Client: How does a small binder grip a site where greasy side chains lie among lysines and arginines? My target is dihydrofolate reductase from Enterobacterales.

Target sequence: MLNNPLMVRERVMNITLIAAMERSNGIGMAGKLPWRLKGDLAHFKAYTLGKLIVMGTNTLKPFKKPLPGRRTVLLTRSNELMSKFGNTVEYASSVEQVLALAQGEDELVIAGGAQVYETFMPYATRLIITYVHADVRSDSFFPTISSQWELLDNQAFSKDEDNEYAFNICRYELAK

Starting minibinder: QRDKFIEELLKYMKLYLDDEAAEDFMQEWEDSEGSEEFLESYLYFFEFILIFYFGDDDGDDLFDFLFSLLQ

Computed backbone of the complex, before any changes:
Amino acid sequence: MLNNPLMVRERVMNITLIAAMERSNGIGMAGKLPWRLKGDLAHFKAYTLGKLIVMGTNTLKPFKKPLPGRRTVLLTRSNELMSKFGNTVEYASSVEQVLALAQGEDELVIAGGAQVYETFMPYATRLIITYVHADVRSDSFFPTISSQWELLDNQAFSKDEDNEYAFNICRYELAK
Amino acid sequence: QRDKFIEELLKYMKLYLDDEAAEDFMQEWEDSEGSEEFLESYLYFFEFILIFYFGDDDGDDLFDFLFSLLQ
């Protein structure tokens, strides 16, 4: 049996990128989300709970603890972060190391930031994308989603007192 | 009420965020020259902590408590 993720994709593991972006693919500004969307945060919480997630250095660095209820892999080589988080997370410095840690999992969820999305896009089998109906200044971006991705589901949400903008949550699978 | 809001917010920031985040908040607060809009917008930014690190009811209760201190 080949250990190539593409050779086992139909039987074993999905690699999902979950992200929210505004109309120009912006995902953040100065280390913060440039919008208030309680509905999208709830979606992210519900989708990732109980799953194996991958986060980059800048995404987890401000926090003292990993997100509870998830198995977290921190993509880093930083000794400072390894000392800070200790054994509360797992560590990897490459896609190959992440995949080795993910042996036996049904799904690997890539939770950001921008560099981690770019690193994992070639391996992704699903995208869960929140399209925020906004044009806001951003300094970090989600990779271009090519025509190889097939839109399978699209749920629309109105702005309200908890959600500054309307948004759509879209699910894609890699077309073959 | 604003002084208590800042005291409570800093308590939770120190539990969940690094010391640099708390220092940045206090510097931005001072730079805002007492802006209520800044505090409210920061509570909305902080809502991430409430949603992920608290149970749904506890997070909503804490948000409501903090928001009430801004009224």

Consultant: It has to cover nonpolar surface without burying unpartnered charges. Every structure and binding outcome here is computed, and none is measured.

Client: What about Leu17→Glu in the binder's first loop, with Tyr53→Asn in helix 3?

Consultant: The candidate is predicted to bind far worse than the start, with no reliable placement. Leu17 originally touches target Phe63, while Tyr53 covers target Phe63, Pro66, Leu67 and Pro68. Polar replacements probably suit that greasy patch poorly.

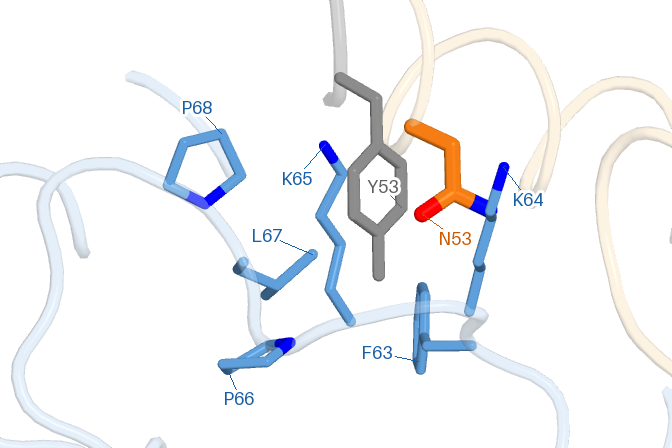
Tyr53→Asn beside target residues Phe63 to Pro68, with the old side chain gray, the new orange and the target blue. The close-ups each come from a single predicted structure, whose polar contacts are dashed; the text goes by what most predictions agree on, which may be fewer bonds.

Client: Arg2→Leu in helix 1, with Phe52→Leu in helix 3?

Consultant: Predicted affinity falls, and the pose is uncertain. Arg2 has no lasting contact to lose, whereas Phe52 rests against target Phe44, Lys45, Leu67 and Arg70. Leucine may fit there less well, though neither substitution is tested alone.

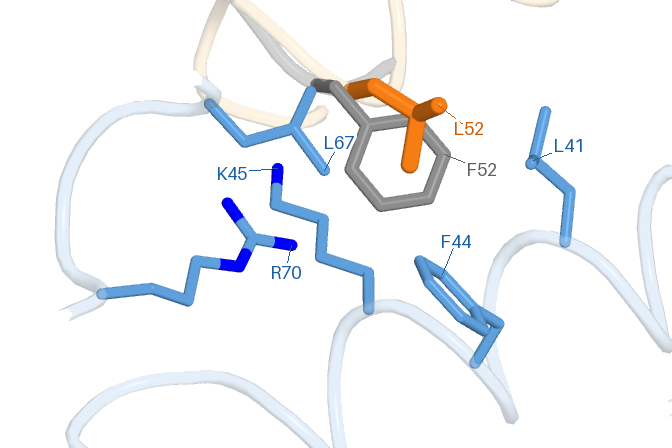
Phe52→Leu near target Phe44, Lys45, Leu67 and Arg70.

Client: Asp18→Pro in the first loop, with Phe63→Asn in the binder's helix 4?

Consultant: The calculation strongly disfavors this, and finds no dependable pose. Asp18 shares a backbone hydrogen bond with target Pro62, which proline, lacking an amide hydrogen, may prevent. Binder Phe63 only grazes target Arg36.

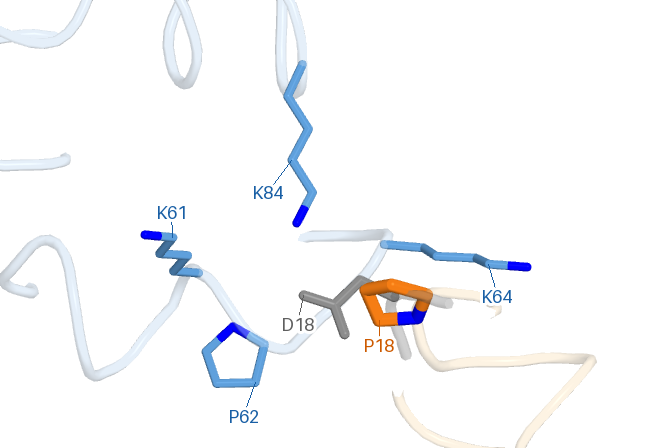
Asp18→Pro near target Lys61, Pro62, Lys64 and Lys84.

Client: Ile51→Val and Phe52→Gln, both in helix 3?

Consultant: Predicted affinity rises sharply, making this the running best. Valine keeps isoleucine's contact with target Leu41 and its backbone bond to Lys45. Glutamine retains the ring's packing partners while hydrogen-bonding to target Arg70 and the Leu41 backbone. An amide plausibly suits this partly polar spot, though the pair shares the credit.

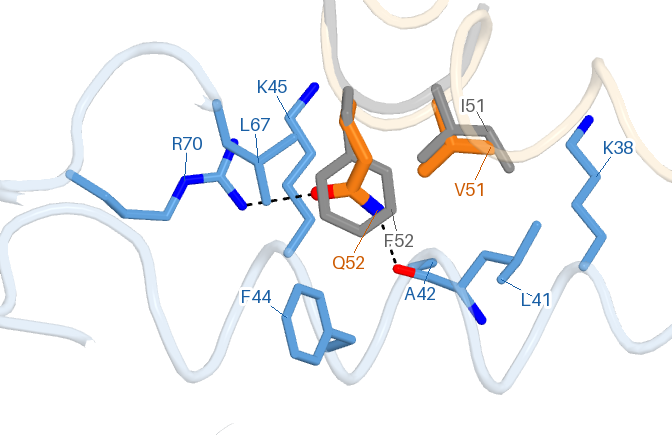
Ile51→Val and Phe52→Gln near target Leu41, Phe44, Lys45, Leu67 and Arg70.

Client: Asp18→Thr, with Gly55→Asp in the loop after helix 3?

Consultant: This is predicted to bind better and becomes the running best. Threonine keeps the backbone bond to target Pro62 but gives up aspartate's salt bridge to target Lys84. Position 55 has no stable partner before or after. Binder Tyr16 and Tyr53 gain packing against target Lys65, but the cause of the improvement is unclear.

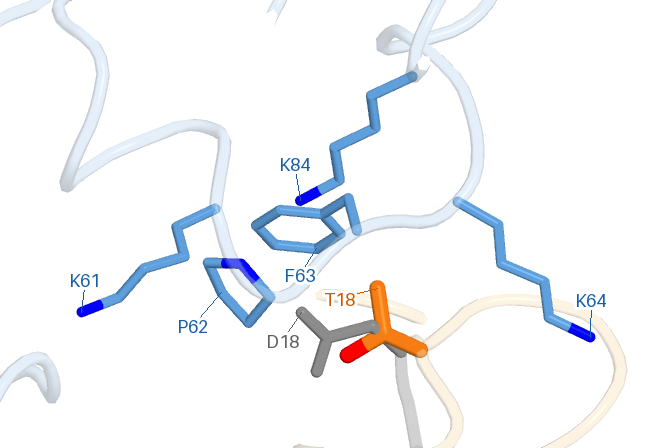
Asp18→Thr near target Pro62, Phe63, Lys64 and Lys84.

Client: Leu17→Ser, with Asp60→Lys in helix 4?

Consultant: By the model, binding is much less likely. Serine only brushes the target loop where leucine covers Pro62 and Phe63. Reversing the charge at 60 also removes a salt bridge to target Lys38, so either loss could matter.

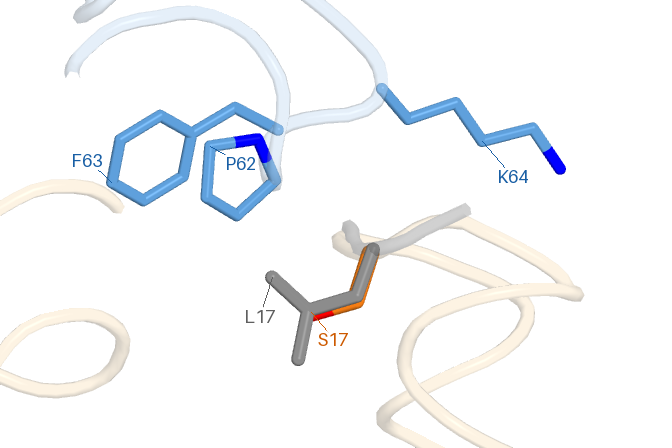
Leu17→Ser near target Pro62, Phe63 and Lys64.

Client: Glu28→Trp in helix 2, with Phe48→Ala in helix 3?

Consultant: Predicted affinity drops steeply. Tryptophan cannot replace the salt bridge to target Lys32. Phe48 spans target Leu41, Phe44, Phe63 and Leu67, while alanine reaches only Leu41, probably leaving a hollow.

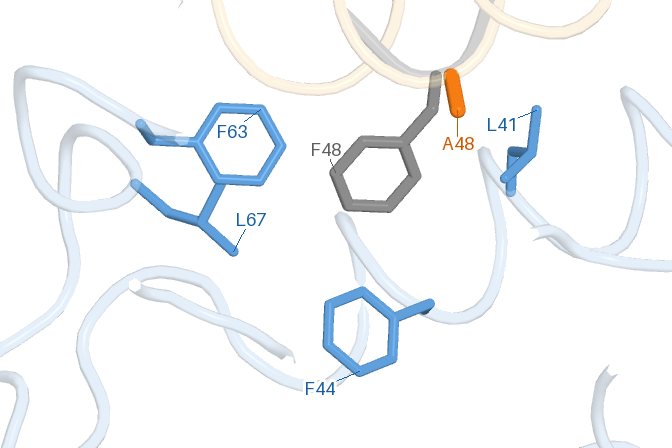
Phe48→Ala near target Leu41, Phe44, Phe63 and Leu67.

Client: Phe45→Met and Glu47→Leu, both in helix 3?

Consultant: The pair is heavily disfavored by the calculation. Methionine loses the ring's contact with target Lys32. Leucine still lies against target Lys38 and Leu41 but cannot make glutamate's salt bridge to Arg36. New polar contacts elsewhere apparently fail to compensate.

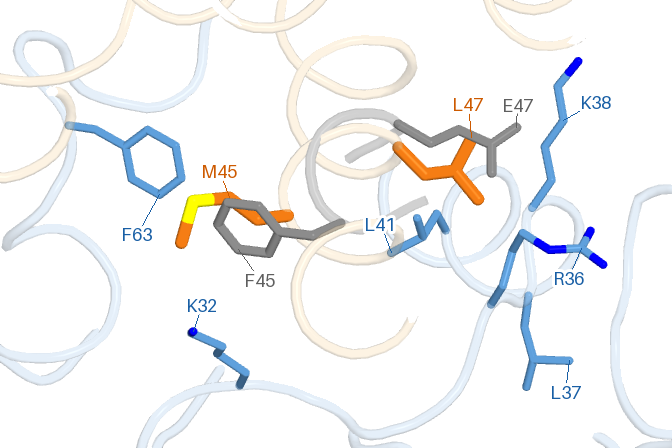
Phe45→Met and Glu47→Leu near target Lys32, Arg36, Lys38, Leu41 and Phe63.

Client: Tyr16→Trp in helix 1, with Glu47→Tyr?

Consultant: This candidate is predicted to bind much worse. Tryptophan keeps the backbone bond to target Lys64 but loses contact with Lys65. Tyrosine at 47, like leucine, preserves packing and forfeits the Arg36 salt bridge, suggesting that the charge matters.

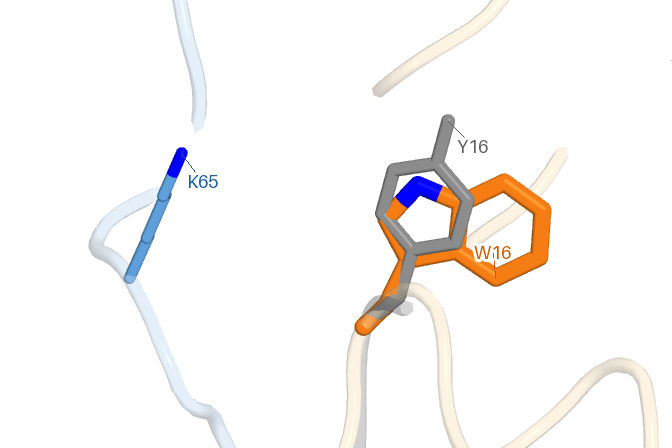
Tyr16→Trp beside target Lys65.

Client: Phe48→Leu, with Asp55→Glu?

Consultant: The model makes binding far less likely. Neither acid at 55 has a steady partner here. Leucine, like alanine, keeps only target Leu41 and loses Phe44, Phe63 and Leu67. Being greasy seems insufficient without the ring's reach.

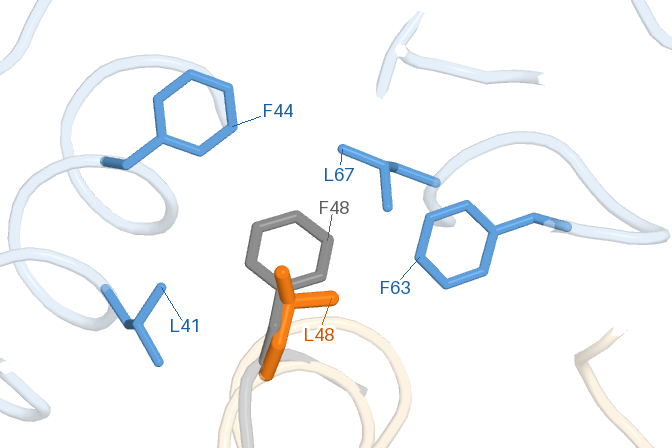
Phe48→Leu near target Leu41, Phe44, Phe63 and Leu67.

Client: Gln52→Asn and Tyr53→Lys?

Consultant: Predicted affinity falls a long way, and no trustworthy pose emerges. Asparagine may be too short for glutamine's bonds to target Arg70 and the Leu41 backbone. Lysine replaces a ring lying along target Lys65 to Pro68 with a positive charge near others.

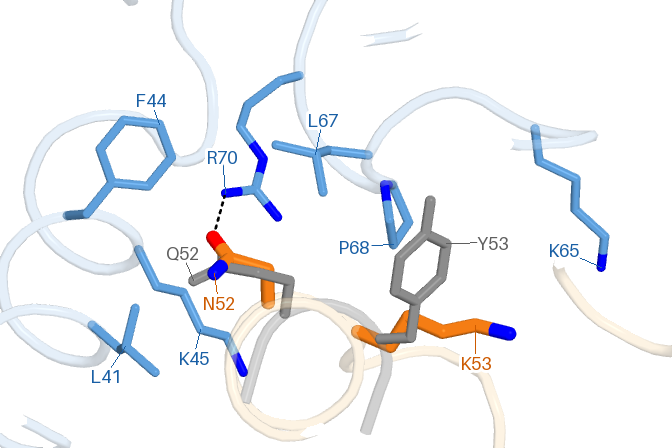
Gln52→Asn and Tyr53→Lys near target Leu41, Lys65, Leu67, Pro68 and Arg70.

Client: Leu17→Ile, with Tyr42→Trp in helix 3?

Consultant: The calculation favors this, and it becomes the running best. Isoleucine touches target Pro62 and Phe63 more lightly than leucine, while tryptophan keeps tyrosine's contact with target Lys32. Binder Ser41 gains contact with Lys32, Thr18 with Lys64, and Phe45 with target Phe63, though other contacts disappear. The benefit may come from this resettling.

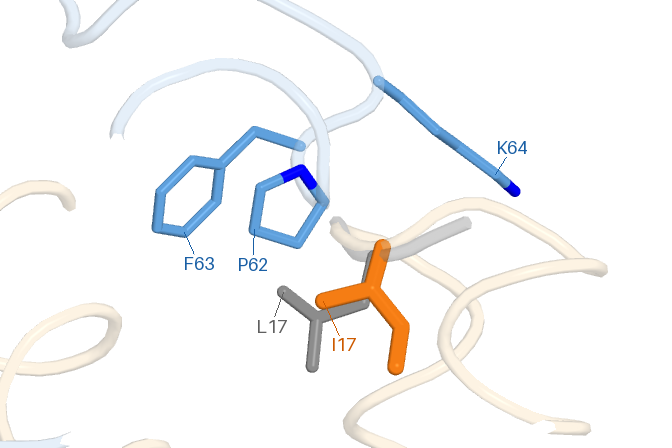
Leu17→Ile near target Pro62, Phe63 and Lys64.

Client: Lys14→Ser in helix 1, with Tyr44→Arg in helix 3?

Consultant: It is predicted to bind worse. Serine preserves the backbone bond to target Lys64. Arginine adds contact with target Trp35 but, unlike tyrosine, sets a positive charge against Arg36, which may offset that gain. Binder Ser41 and Phe45 also leave target Lys32.

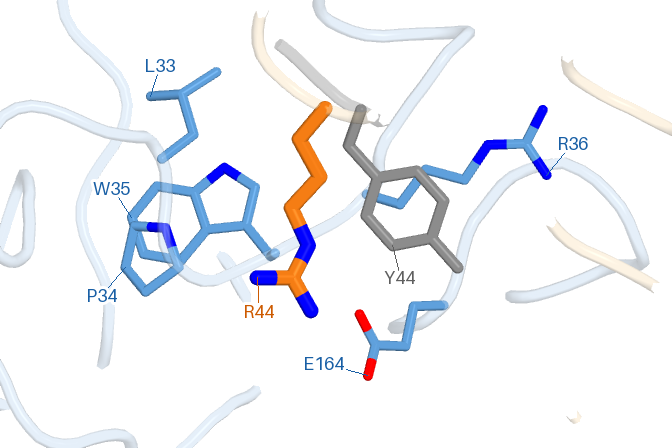
Tyr44→Arg near target Trp35 and Arg36.

Client: Thr18→Ser, with binder Phe63→Tyr?

Consultant: Binding becomes much less likely, by the model. Tyrosine keeps contact with target Arg36 and adds a hydrogen bond to it, but serine loses threonine's backbone bond to target Pro62 and its packing on Lys64. Threonine's branching may help hold the loop in shape.

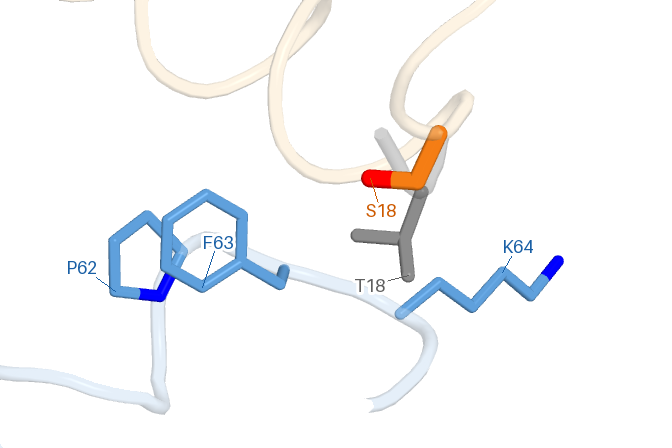
Thr18→Ser near target Pro62, Phe63 and Lys64, with the old binder overlaid on the new pose.

Client: Ile17→Tyr, with Phe67→Tyr in helix 4?

Consultant: Predicted affinity declines. Position 67 stays clear of the target. Tyr17 presses more fully on target Pro62 and Phe63, but binder Thr18 loses Lys64 and Ala21 loses Pro62, so the ring may displace its neighbors.

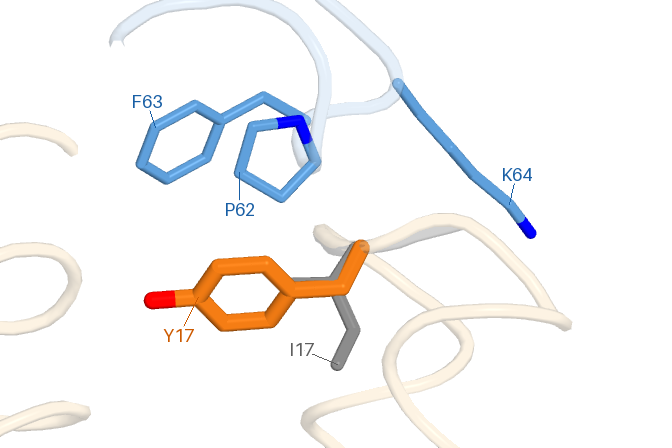
Ile17→Tyr near target Pro62, Phe63 and Lys64.

Client: And Ile17→Tyr with Ser41→Glu in helix 3?

Consultant: This is disfavored by the calculation. Glutamate loses serine's contact with target Lys32 and forms no salt bridge. Tyr17 again covers target Pro62 and Phe63 while Thr18 loses Lys64. The repetition points toward tyrosine's bulk, without isolating it.

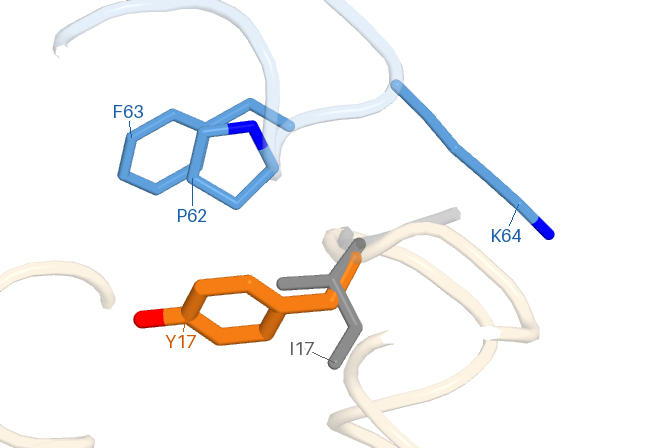
Ile17→Tyr in this candidate, beside target Pro62, Phe63 and Lys64.

Client: Which design is best overall?

Consultant: The one carrying Leu17→Ile, Asp18→Thr, Tyr42→Trp, Ile51→Val, Phe52→Gln and Gly55→Asp. It is predicted to bind far better than the start, with a confidently modelled interface.

Final sequence: QRDKFIEELLKYMKLYITDEAAEDFMQEWEDSEGSEEFLESWLYFFEFILVQYFDDDDGDDLFDFLFSLLQ

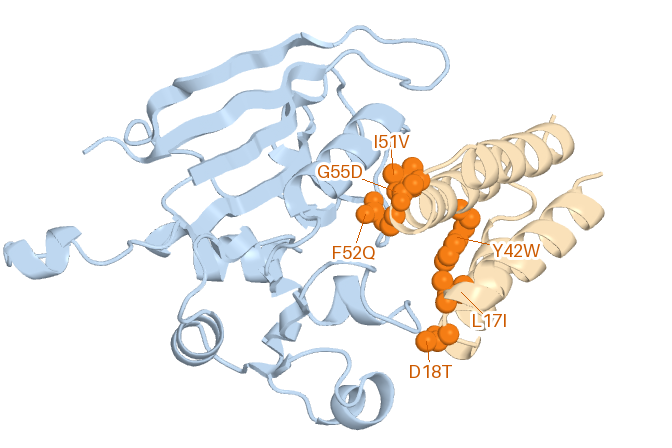
The final complex, with the target pale blue, the binder pale orange and side chains that differ from the start as orange spheres.

Client: So what does this target want from a binder?

Consultant: The predictions favor a nonpolar center with polar partners around it, though paired substitutions make individual assignments tentative. On binder helix 3, they favor Phe48 across target Leu41, Phe44, Phe63 and Leu67, rings at 42, 44, 45 and 53, and Val51 beside a Gln52 long enough to reach target Arg70. Binder acids at 28, 47 and 60 meet target Lys32, Arg36 and Lys38, and in the final model Asp55 meets Lys45. Backbone bonds from binder positions 14, 16 and 18 hold target Pro62 and Lys64, with isoleucine favored at 17 and threonine at 18.

The predictions argue against shrinking Phe48, removing the acids at 28, 47 or 60, placing positive charges beside the target's own, and using polar or bulky side chains at 17 or proline or serine at 18.